Student: What is the target, and where does the binder sit on it?

Tutor: It is the iron-sulfur subunit of formate dehydrogenase, or possibly one domain of it. The site combines loops, short helices and a little strand, with exposed backbone, hydrophobic side chains and charged groups. All structures and binding effects here are computed predictions, not measurements.

Student: The target sequence is: MPVFVKDNEKCVGCLICMFACGRAHQAAGLESSCIKVRSQGGISRGFSVFVCRGCDDPPCARACPEDALIVRKTGGVLLKEERCTGCGYCVKACILDAIGWNNGKNKPVICIQCGECAKSCHYKVLEFVRK

The starting design, a 94-residue minibinder and our first baseline, is: QRALMRKIYHRKPNMSEKSMMDFLLILDKQILAYLENGPEAKPIDKEKYEKIRKELNISEEEFKQLVKGEAEILKENGPEAIKELKKNIKFYNQ

The two are predicted to dock like this:
């Protein structure tokens, strides 16, 4: 079930969604979040929120030299940790910058579609849809 | 509330991840204290609170405004939003 950005204009940059993502993956730190919040520059501009889209033909999987990112039938990928060498090519390949990094494991943090980021958002920027 | 958060980020555009996390976690703790003990709740971690305020040049009034604004939104969103805030605080509070 996808998480998506419902109303980007309501984001205030509190980053609680990133905290929630790190918690869901048992990986402390902002860099371990796969959902990203970026300031759009200047004082008067808003924020941009990026979340994994669950791509059907994911560039992150295509970039992995060890085939550690298995394409899901419903879109997106699953990480086979035993295959991952920690090269980071998947992070660079994601057009949404929606792959986190676990420094302790030296491995990517991949969206598991858990919805914790949306549940934590105070301003209803994100929505989690179950079918 | 967005304008105030952006002003703070603009004051320290090269803020380290650690400083940003410290600021946001102290803010979250104060939001929870506001919700549980009211608008006059004292700083949970006074020493760290003062250090972060000085590091980021945040006045007590600015900090109180951030806390109040966020707490009022959480009240409107209901108890599940407060529960999620508590989970984050517990996980990141060492």
């Amino acid at each position: 079930m996808p998480v998506f950005v419902k109303d980007n204009e309501k984001c205030v940059g509190c980053l609680i969604c990133m905290f929630a993502c790190g918690r869901a993956h048992q990986a402390a730190g902002l860099e371990s979040s796969c959902i990203k919040v970026r300031s759009q520059g200047g004082i008067s501009r808003g924020f941009s929120v990026f979340v994994c889209r669950g791509c059907d033909d994911p560039p992150c999987a295509r970039a992995c030299p060890e085939d550690a990112l298995i394409v899901r039938k419903t879109g997106g990928v699953l990480l086979k940790e035993e295959r991952c060498t920690g090269c980071g090519y998947c992070v660079k390949a994601c057009i949404l910058d929606a792959i986190g990094w676990n420094n302790g494991k030296n491995k990517p943090v991949i969206c598991i579609q858990c919805g914790e980021c949306a549940k934590s958002c105070h301003y209803k920027v994100l929505e989690f849809v179950r079918k | 509330q967005r304008a105030l958060m952006r002003k703070i980020y603009h004051r320290k555009p090269n803020m380290s991840e650690k400083s940003m996390m410290d600021f946001l976690l102290i803010l979250d703790k104060q939001i929870l204290a506001y919700l549980e003990n009211g608008p006059e709740a004292k700083p949970i971690d006074k020493e760290k609170y003062e250090k972060i305020r000085k590091e980021l040049n945040i006045s007590e009034e600015e900090f109180k405004q951030l806390v109040k604004g966020e707490a009022e939104i959480l009240k409107e969103n209901g108890p599940e939003a407060i529960k999620e805030l508590k989970k984050n605080i517990k996980f990141y509070n060492q």

Does the Lys87Glu mutant retain less affinity than the baseline?

Tutor: Yes, it is predicted to retain less. Binder Lys87, in helix 5, lies against target Arg23, so swapping like charges for opposite ones looks attractive. Yet the mutant has no reliable bound pose, and the contacts don't explain why.

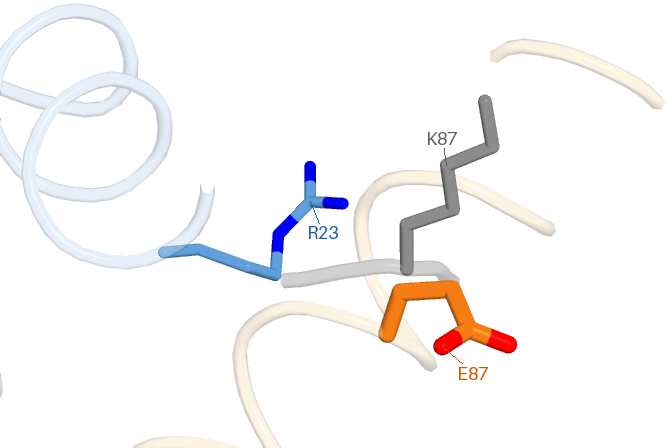
Lys87Glu beside target Arg23, with the old side chain gray, the new one orange and target residues blue. Throughout, dashed lines are the polar contacts of just the one model drawn; a bond that most other predictions lack is treated as absent in the text.

Student: How does Tyr92Ser fare against the baseline?

Tutor: Far worse in the prediction, with no dependable pose. Binder Tyr92, in helix 5, rests against target Phe19 and Ala28 and hydrogen-bonds to the Phe19 backbone. Serine keeps a hydroxyl but probably lacks the reach and bulk for either job.

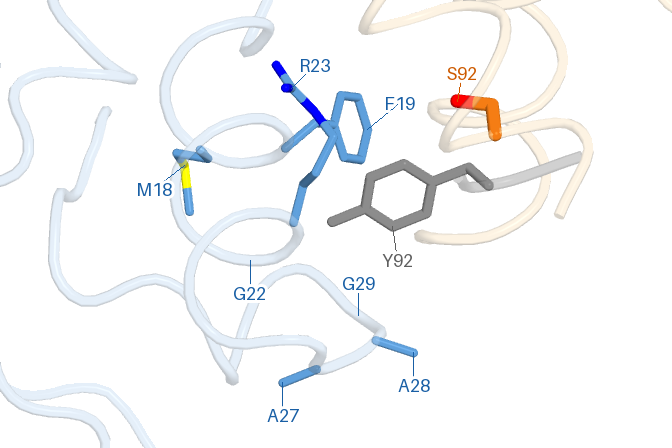
Tyr92Ser near target Phe19, Arg23 and Ala28.

Student: Is Arg6Tyr/Met20Leu better, worse or the same?

Tutor: Better, as predicted, and it becomes the baseline. In binder helix 1, Arg6 hydrogen-bonds to target Ser39 and the backbone of Gly41, Gly42, Arg45 and Gly46. Tyr6 instead bonds to the Gln40 backbone and still leans on Arg45 and Phe47. In helix 2, Leu20 keeps methionine's contacts with target Leu15 and Leu30. Less flexible side chains may help, but neither edit can take the credit alone.

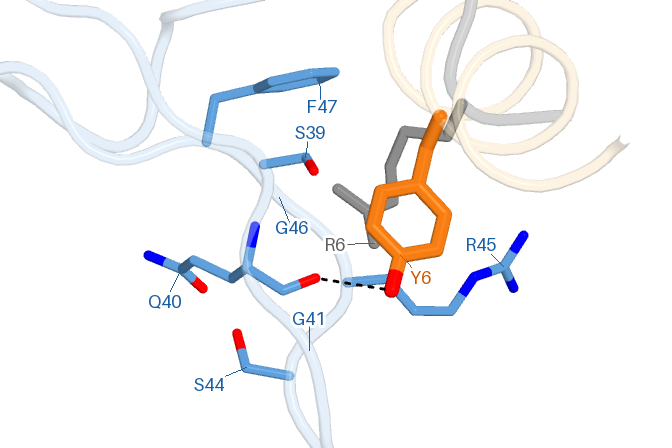
Arg6Tyr near target Gln40, Arg45 and Phe47.

Student: Tyr9Phe/Asn77His: good idea or bad idea for binding?

Tutor: Bad idea; predicted binding drops sharply and the pose becomes uncertain. Binder Tyr9, in helix 1, touches target Phe47 and hydrogen-bonds to the Gly13 backbone, while Asn77, in helix 4, bonds to the His122 backbone. Phenylalanine lacks the hydroxyl and histidine changes the geometry, so either could be responsible.

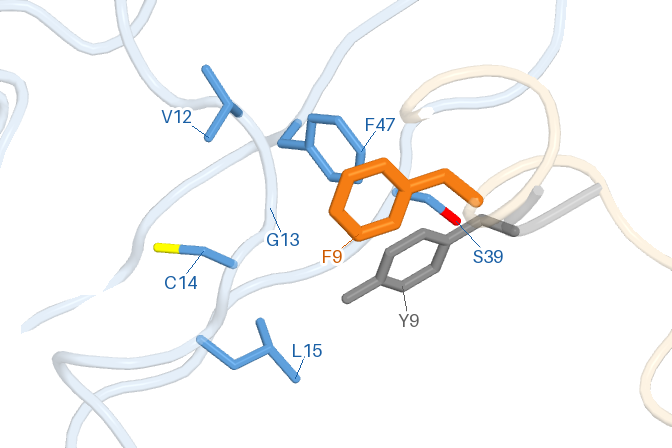
Tyr9Phe overlaid on the baseline pose, near target Gly13 and Phe47.

Student: Does Asn88Leu/Phe91Glu leave binding intact?

Tutor: No, it badly impairs predicted binding, leaving no trustworthy pose. In binder helix 5, Asn88 hydrogen-bonds to target Arg23 and touches Phe19, while Phe91 covers Arg23, Gln26, Ala27 and Ala28. Leucine cannot make that bond, and glutamate replaces a broad ring with a charge. Both are plausible costs.

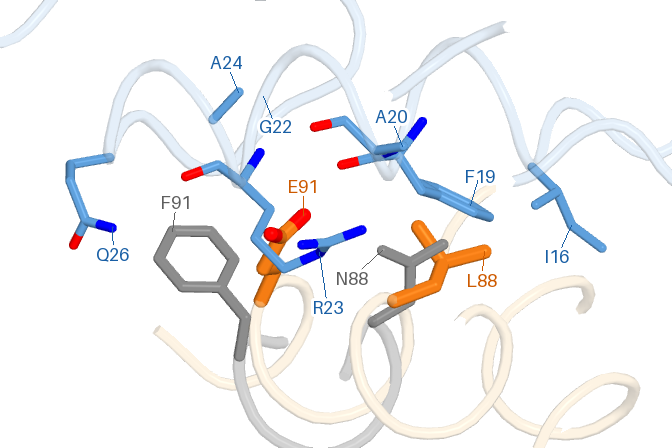
Asn88Leu/Phe91Glu overlaid on the baseline pose, near target Phe19, Arg23 and Gln26.

Student: Does His10Glu/Tyr92Phe retain less affinity?

Tutor: Yes, far less by prediction, and its placement is unclear. Binder His10, in helix 1, only grazes target Ser39 and Gln40. Phe92 keeps the ring but lacks the hydroxyl for bonding to the target Phe19 backbone. That loss would fit the serine result, though the new charge at position 10 could also matter.

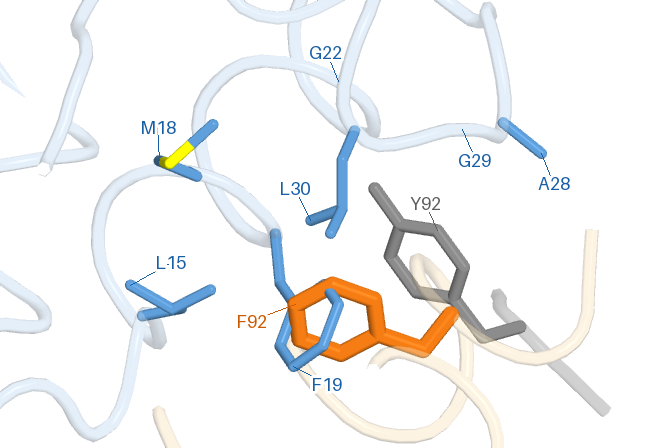
Tyr92Phe overlaid on the baseline pose, near target Phe19 and Ala28.

Student: How does Arg2Tyr/Asn77Ser fare?

Tutor: It is predicted to fare much worse, without a settled pose. Binder Arg2, in helix 1, forms a salt bridge with target Glu9, touches Val12 and bonds to the Arg45 backbone. Tyrosine removes the charge, and Ser77 may be too short to reach the target His122 backbone. Their effects can't be separated.

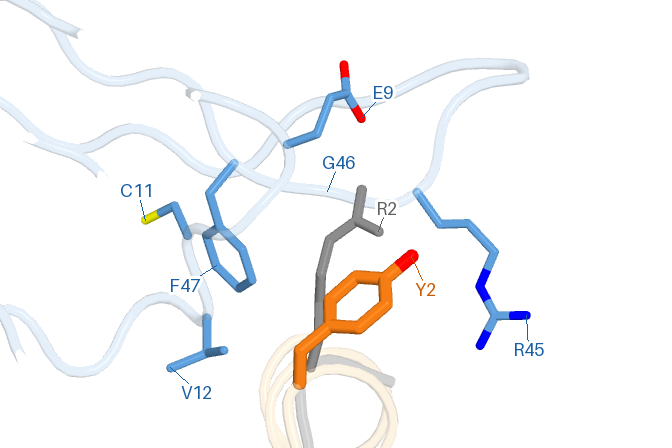
Arg2Tyr overlaid on the baseline pose, near target Glu9, Val12 and Arg45.

Student: Is Gln1Glu/Leu20Tyr better, worse or the same?

Tutor: Far worse computationally, with no credible pose. Binder Gln1, at the chain's tip, just brushes target Tyr123, whereas Leu20 nestles against Leu15 and Leu30. A large ring with a polar end may fit that spot poorly, although the added glutamate isn't ruled out.

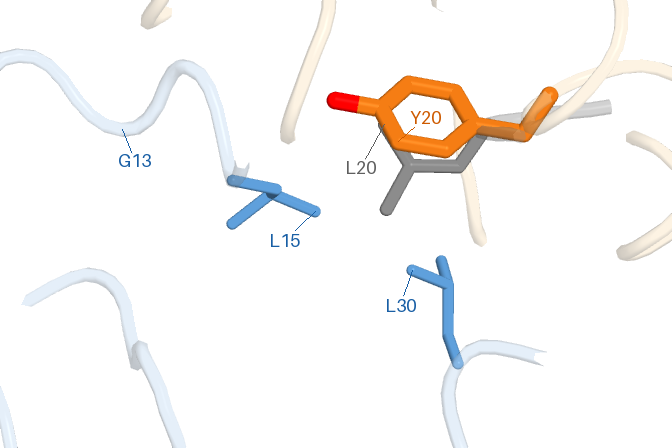
Leu20Tyr near target Gly13, Leu15 and Leu30.

Student: Glu17Gly/Leu20Phe: good idea or bad?

Tutor: Bad; expected binding falls steeply and no firm pose emerges. Binder Glu17 touches target Leu30 and bonds to the Glu31 backbone, despite their like charges. Glycine gives up those contacts and may loosen helix 2. Phe20 is another ring where methionine and leucine fit, so crowding is also possible.

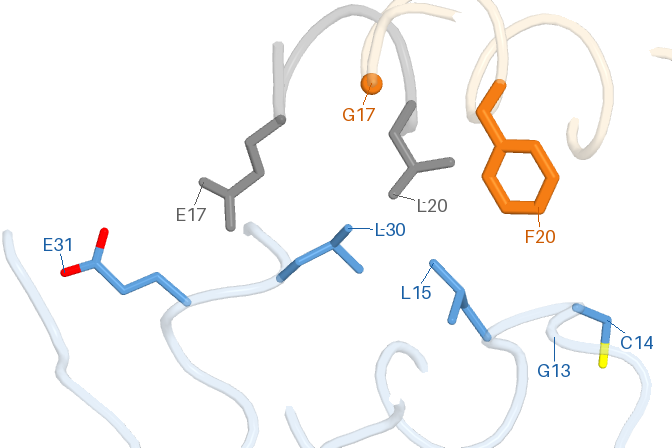
Glu17Gly/Leu20Phe near target Leu15, Leu30 and Glu31.

Student: Does Asn14Lys leave binding intact?

Tutor: No, it impairs predicted binding. Neither side chain at this binder loop position steadily touches the target, so the effect is probably indirect. Binder Arg2 trades target Val12 for a bond to the Cys11 backbone, and Tyr9 gains Leu15. Meanwhile binder Tyr6 loses its Gln40 bond and Leu25 leaves Phe19.

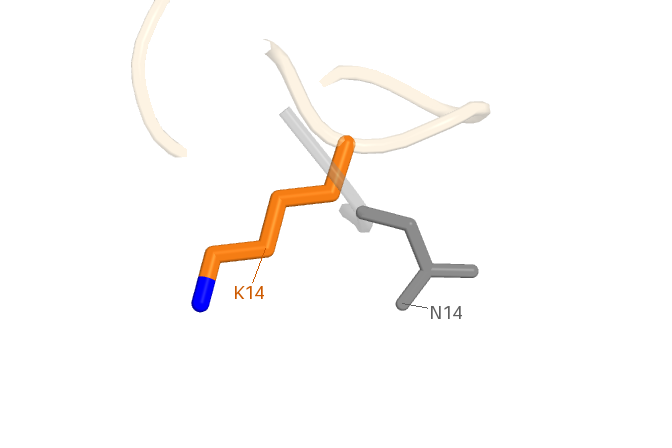
Asn14Lys, with no target residue close enough to draw.

Student: Does Glu84Tyr retain less affinity?

Tutor: Yes, the model gives it far less, and cannot place it with confidence. Binder Glu84, in helix 5, makes a salt bridge with target Arg23 and lies against Lys119. Tyrosine removes a like charge near target Glu116, but losing the bridge probably outweighs that relief.

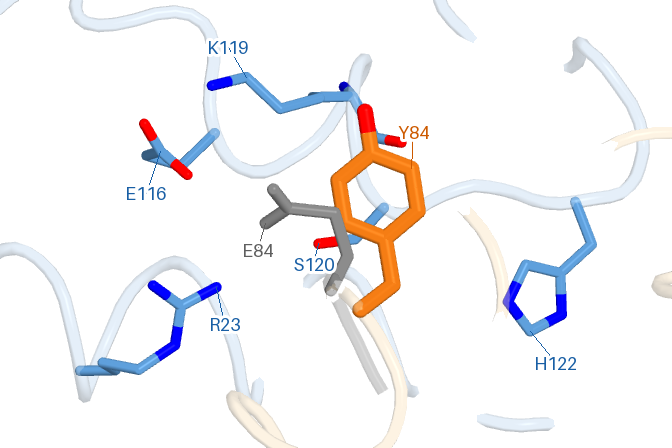
Glu84Tyr overlaid on the baseline pose, near target Arg23, Glu116 and Lys119.

Student: How does Lys87Glu/Phe91Leu fare?

Tutor: Much worse in the prediction, with an unresolved pose. Binder Lys87 sits near target Arg23 and Lys119, and Leu91 offers less surface than phenylalanine to the stretch from Arg23 to Ala28. Since Lys87Glu is unfavorable alone on the starting design, leucine's share is unknown.

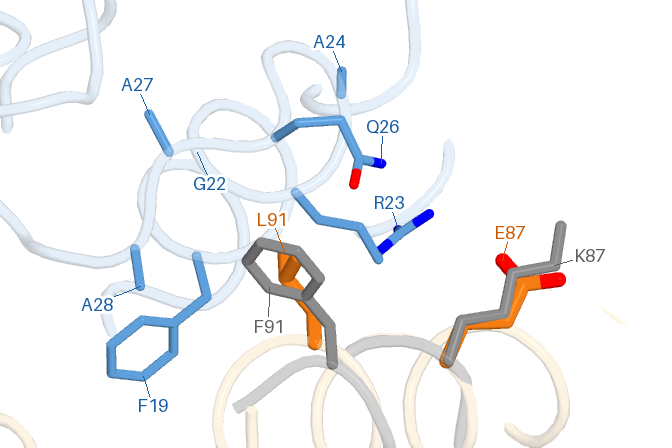
Lys87Glu/Phe91Leu overlaid on the baseline pose, near target Arg23, Gln26 and Ala28.

Student: Is Arg2Lys better, worse or the same?

Tutor: Better, the prediction says, and it joins the baseline. Binder Arg2's salt bridge to target Glu9 and bond to the Arg45 backbone give way to a Lys2 bond with the Glu9 backbone. Lysine keeps Val12 and adds Phe47, while binder Met5 gains target Gly13. The slimmer positive side chain may let helix 1 settle more snugly.

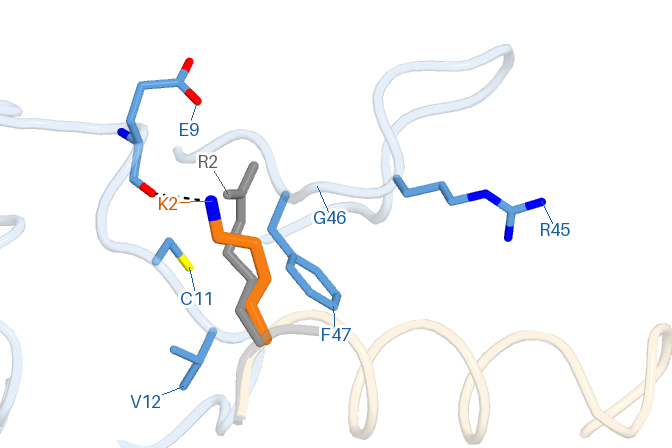
Arg2Lys near target Glu9, Val12 and Phe47.

Student: Glu84Tyr on this baseline: good idea or bad?

Tutor: Bad; predicted binding drops heavily. Binder Tyr84 lies against target Glu116, Lys119 and Ser120, but the Arg23 salt bridge is gone. Across the interface, binder Lys2 loses Phe47, Met5 loses Gly13 and Tyr6 loses its Gln40 bond. The ring's contacts apparently cannot replace the charge pair.

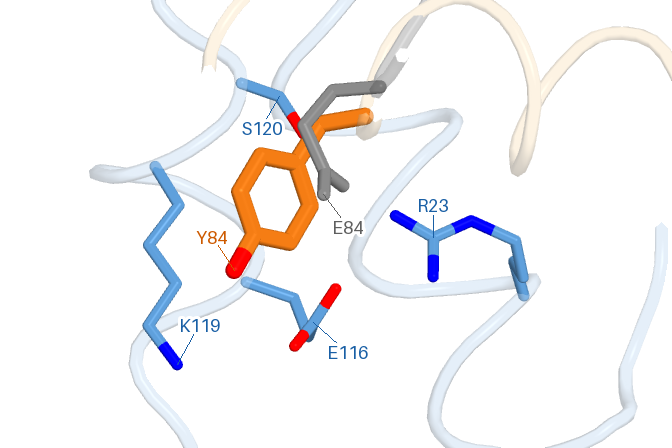
Glu84Tyr near target Arg23, Glu116, Lys119 and Ser120.

Student: Does Lys2Arg/Pro13Tyr leave binding intact?

Tutor: No, computed binding suffers greatly. In a binder loop, Pro13 has no steady target contact, whereas Tyr13 reaches target Leu15, Leu30 and the Val37 backbone. But Arg2 keeps only the Glu9 backbone bond, binder Met5 loses Gly13, and Tyr6 loses Gln40 and Arg45. Restoring arginine probably costs something, and removing proline may reshape the loop.

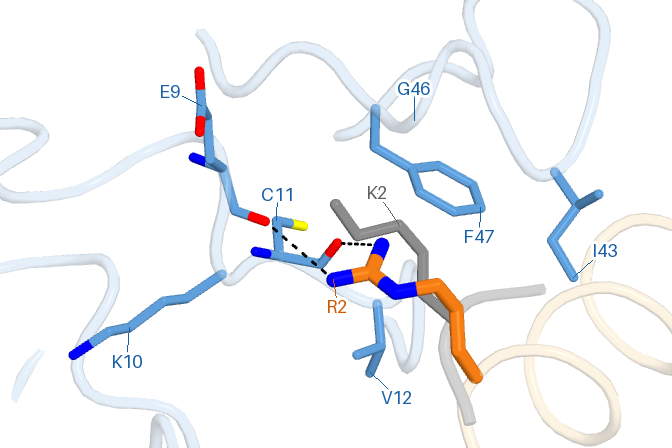
Lys2Arg near target Glu9, Val12 and Phe47.

Student: Does His10Asn/Pro13Tyr retain less affinity?

Tutor: Yes, far less is predicted. In this baseline, binder His10 hydrogen-bonds to target Ser39; Asn10 merely skims Gly42, and Tyr13 finds no lasting partner. Binder Tyr6 and Asn88 also lose their bonds to the backbone of target Gln40 and Ile16, respectively. Pro13Tyr is a recurring suspect, but it is never tested alone.

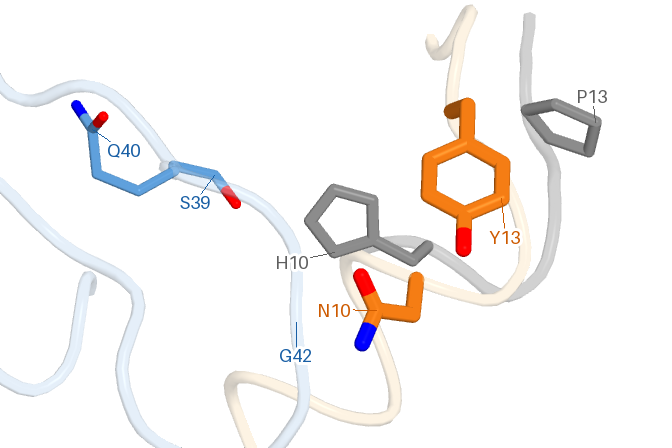
His10Asn/Pro13Tyr, with target Ser39, Gln40 and Gly42.

Student: How does Lys87Glu alone fare on this baseline?

Tutor: Far worse, by prediction. Binder Glu87 touches target Arg23 as lysine does, but forms no salt bridge. In helix 1, binder Lys2 loses Phe47, Met5 loses Gly13 and His10 loses its Ser39 bond. Placing another acid near binder Glu84 might disturb the helix, though the local contacts give no clear cause.

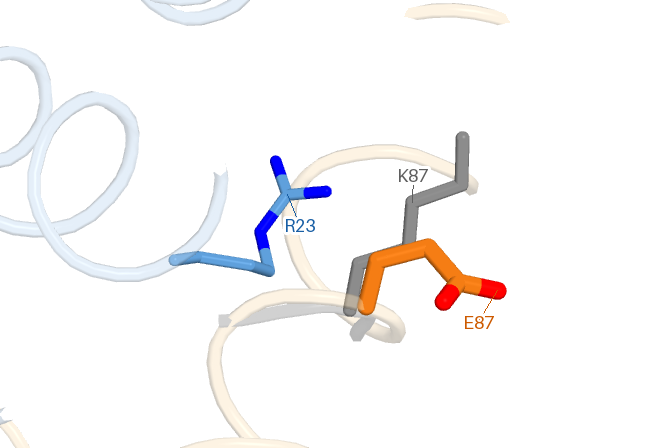
Lys87Glu beside target Arg23.

Student: Is Lys2Leu/Tyr6Lys better, worse or the same?

Tutor: Much worse in the model, with no convincing pose. Leucine cannot reproduce binder Lys2's bond to the target Glu9 backbone. Lys6 removes the ring that lies along target Ser39, Arg45, Gly46 and Phe47 and bonds to the Gln40 backbone. Either change could unseat helix 1.

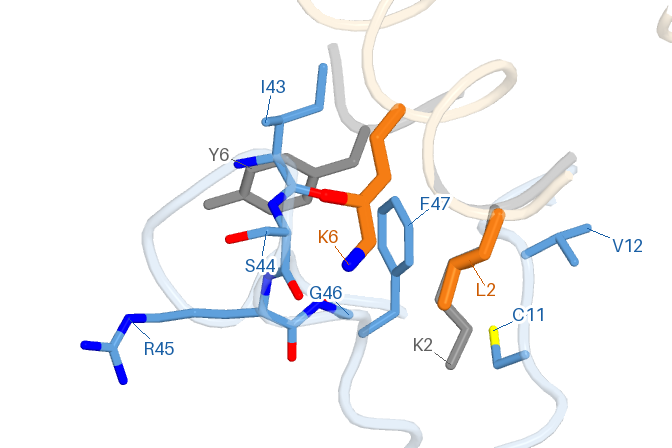
Lys2Leu/Tyr6Lys near target Val12, Arg45 and Phe47.

Student: Leu24Val: good idea or bad?

Tutor: Neither, really. Predicted binding holds about steady, and the baseline keeps leucine. In binder helix 2, Leu24 touches target Cys14, Leu15 and Phe19. Valine loses Cys14 but keeps the others, while binder Glu17 gains a bond to the Leu30 backbone. A smaller hydrophobic side chain seems sufficient here.

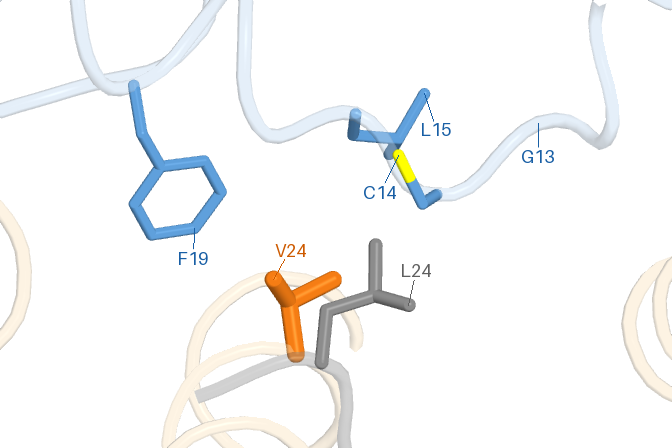
Leu24Val near target Cys14, Leu15 and Phe19.

Student: Which design comes out best overall?

Tutor: The one carrying Arg2Lys/Arg6Tyr/Met20Leu. It is predicted to bind far better than the start, with a confidently modelled interface. Its sequence is: QKALMYKIYHRKPNMSEKSLMDFLLILDKQILAYLENGPEAKPIDKEKYEKIRKELNISEEEFKQLVKGEAEILKENGPEAIKELKKNIKFYNQ

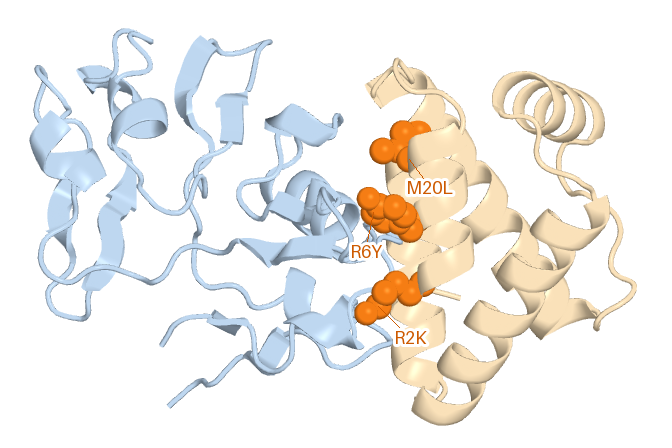
The final complex, target pale blue and binder pale orange, with Arg2Lys, Arg6Tyr and Met20Leu as orange spheres.

Student: What does this target want from a binder?

Tutor: Around target Phe47, the predictions favor lysine over arginine at binder position 2, alongside Met5, Tyr6, Tyr9 and His10. These combine close packing with hydrogen bonds, mostly to exposed backbone. Target Leu15, Phe19 and Leu30 suit nonaromatic hydrophobic side chains: binder Leu20, Met21, Leu25, and leucine or valine at 24.

Around target Phe19 and Arg23, the clearest preferences are binder Tyr92 for its reach and ring, Glu84 for its salt bridge, and lysine over glutamate at 87. Asn88 and Phe91 complete that patch, while binder Glu70, Ile73, Leu74 and Asn77 hold target His122 and Tyr123.

The predictions argue against shrinking binder Tyr92, making Glu84 aromatic, reversing Lys87's charge or putting lysine at 14. On weaker evidence from paired edits, they also discourage rings at 20, replacing Pro13, and removing the groups that hydrogen-bond to the target's backbone.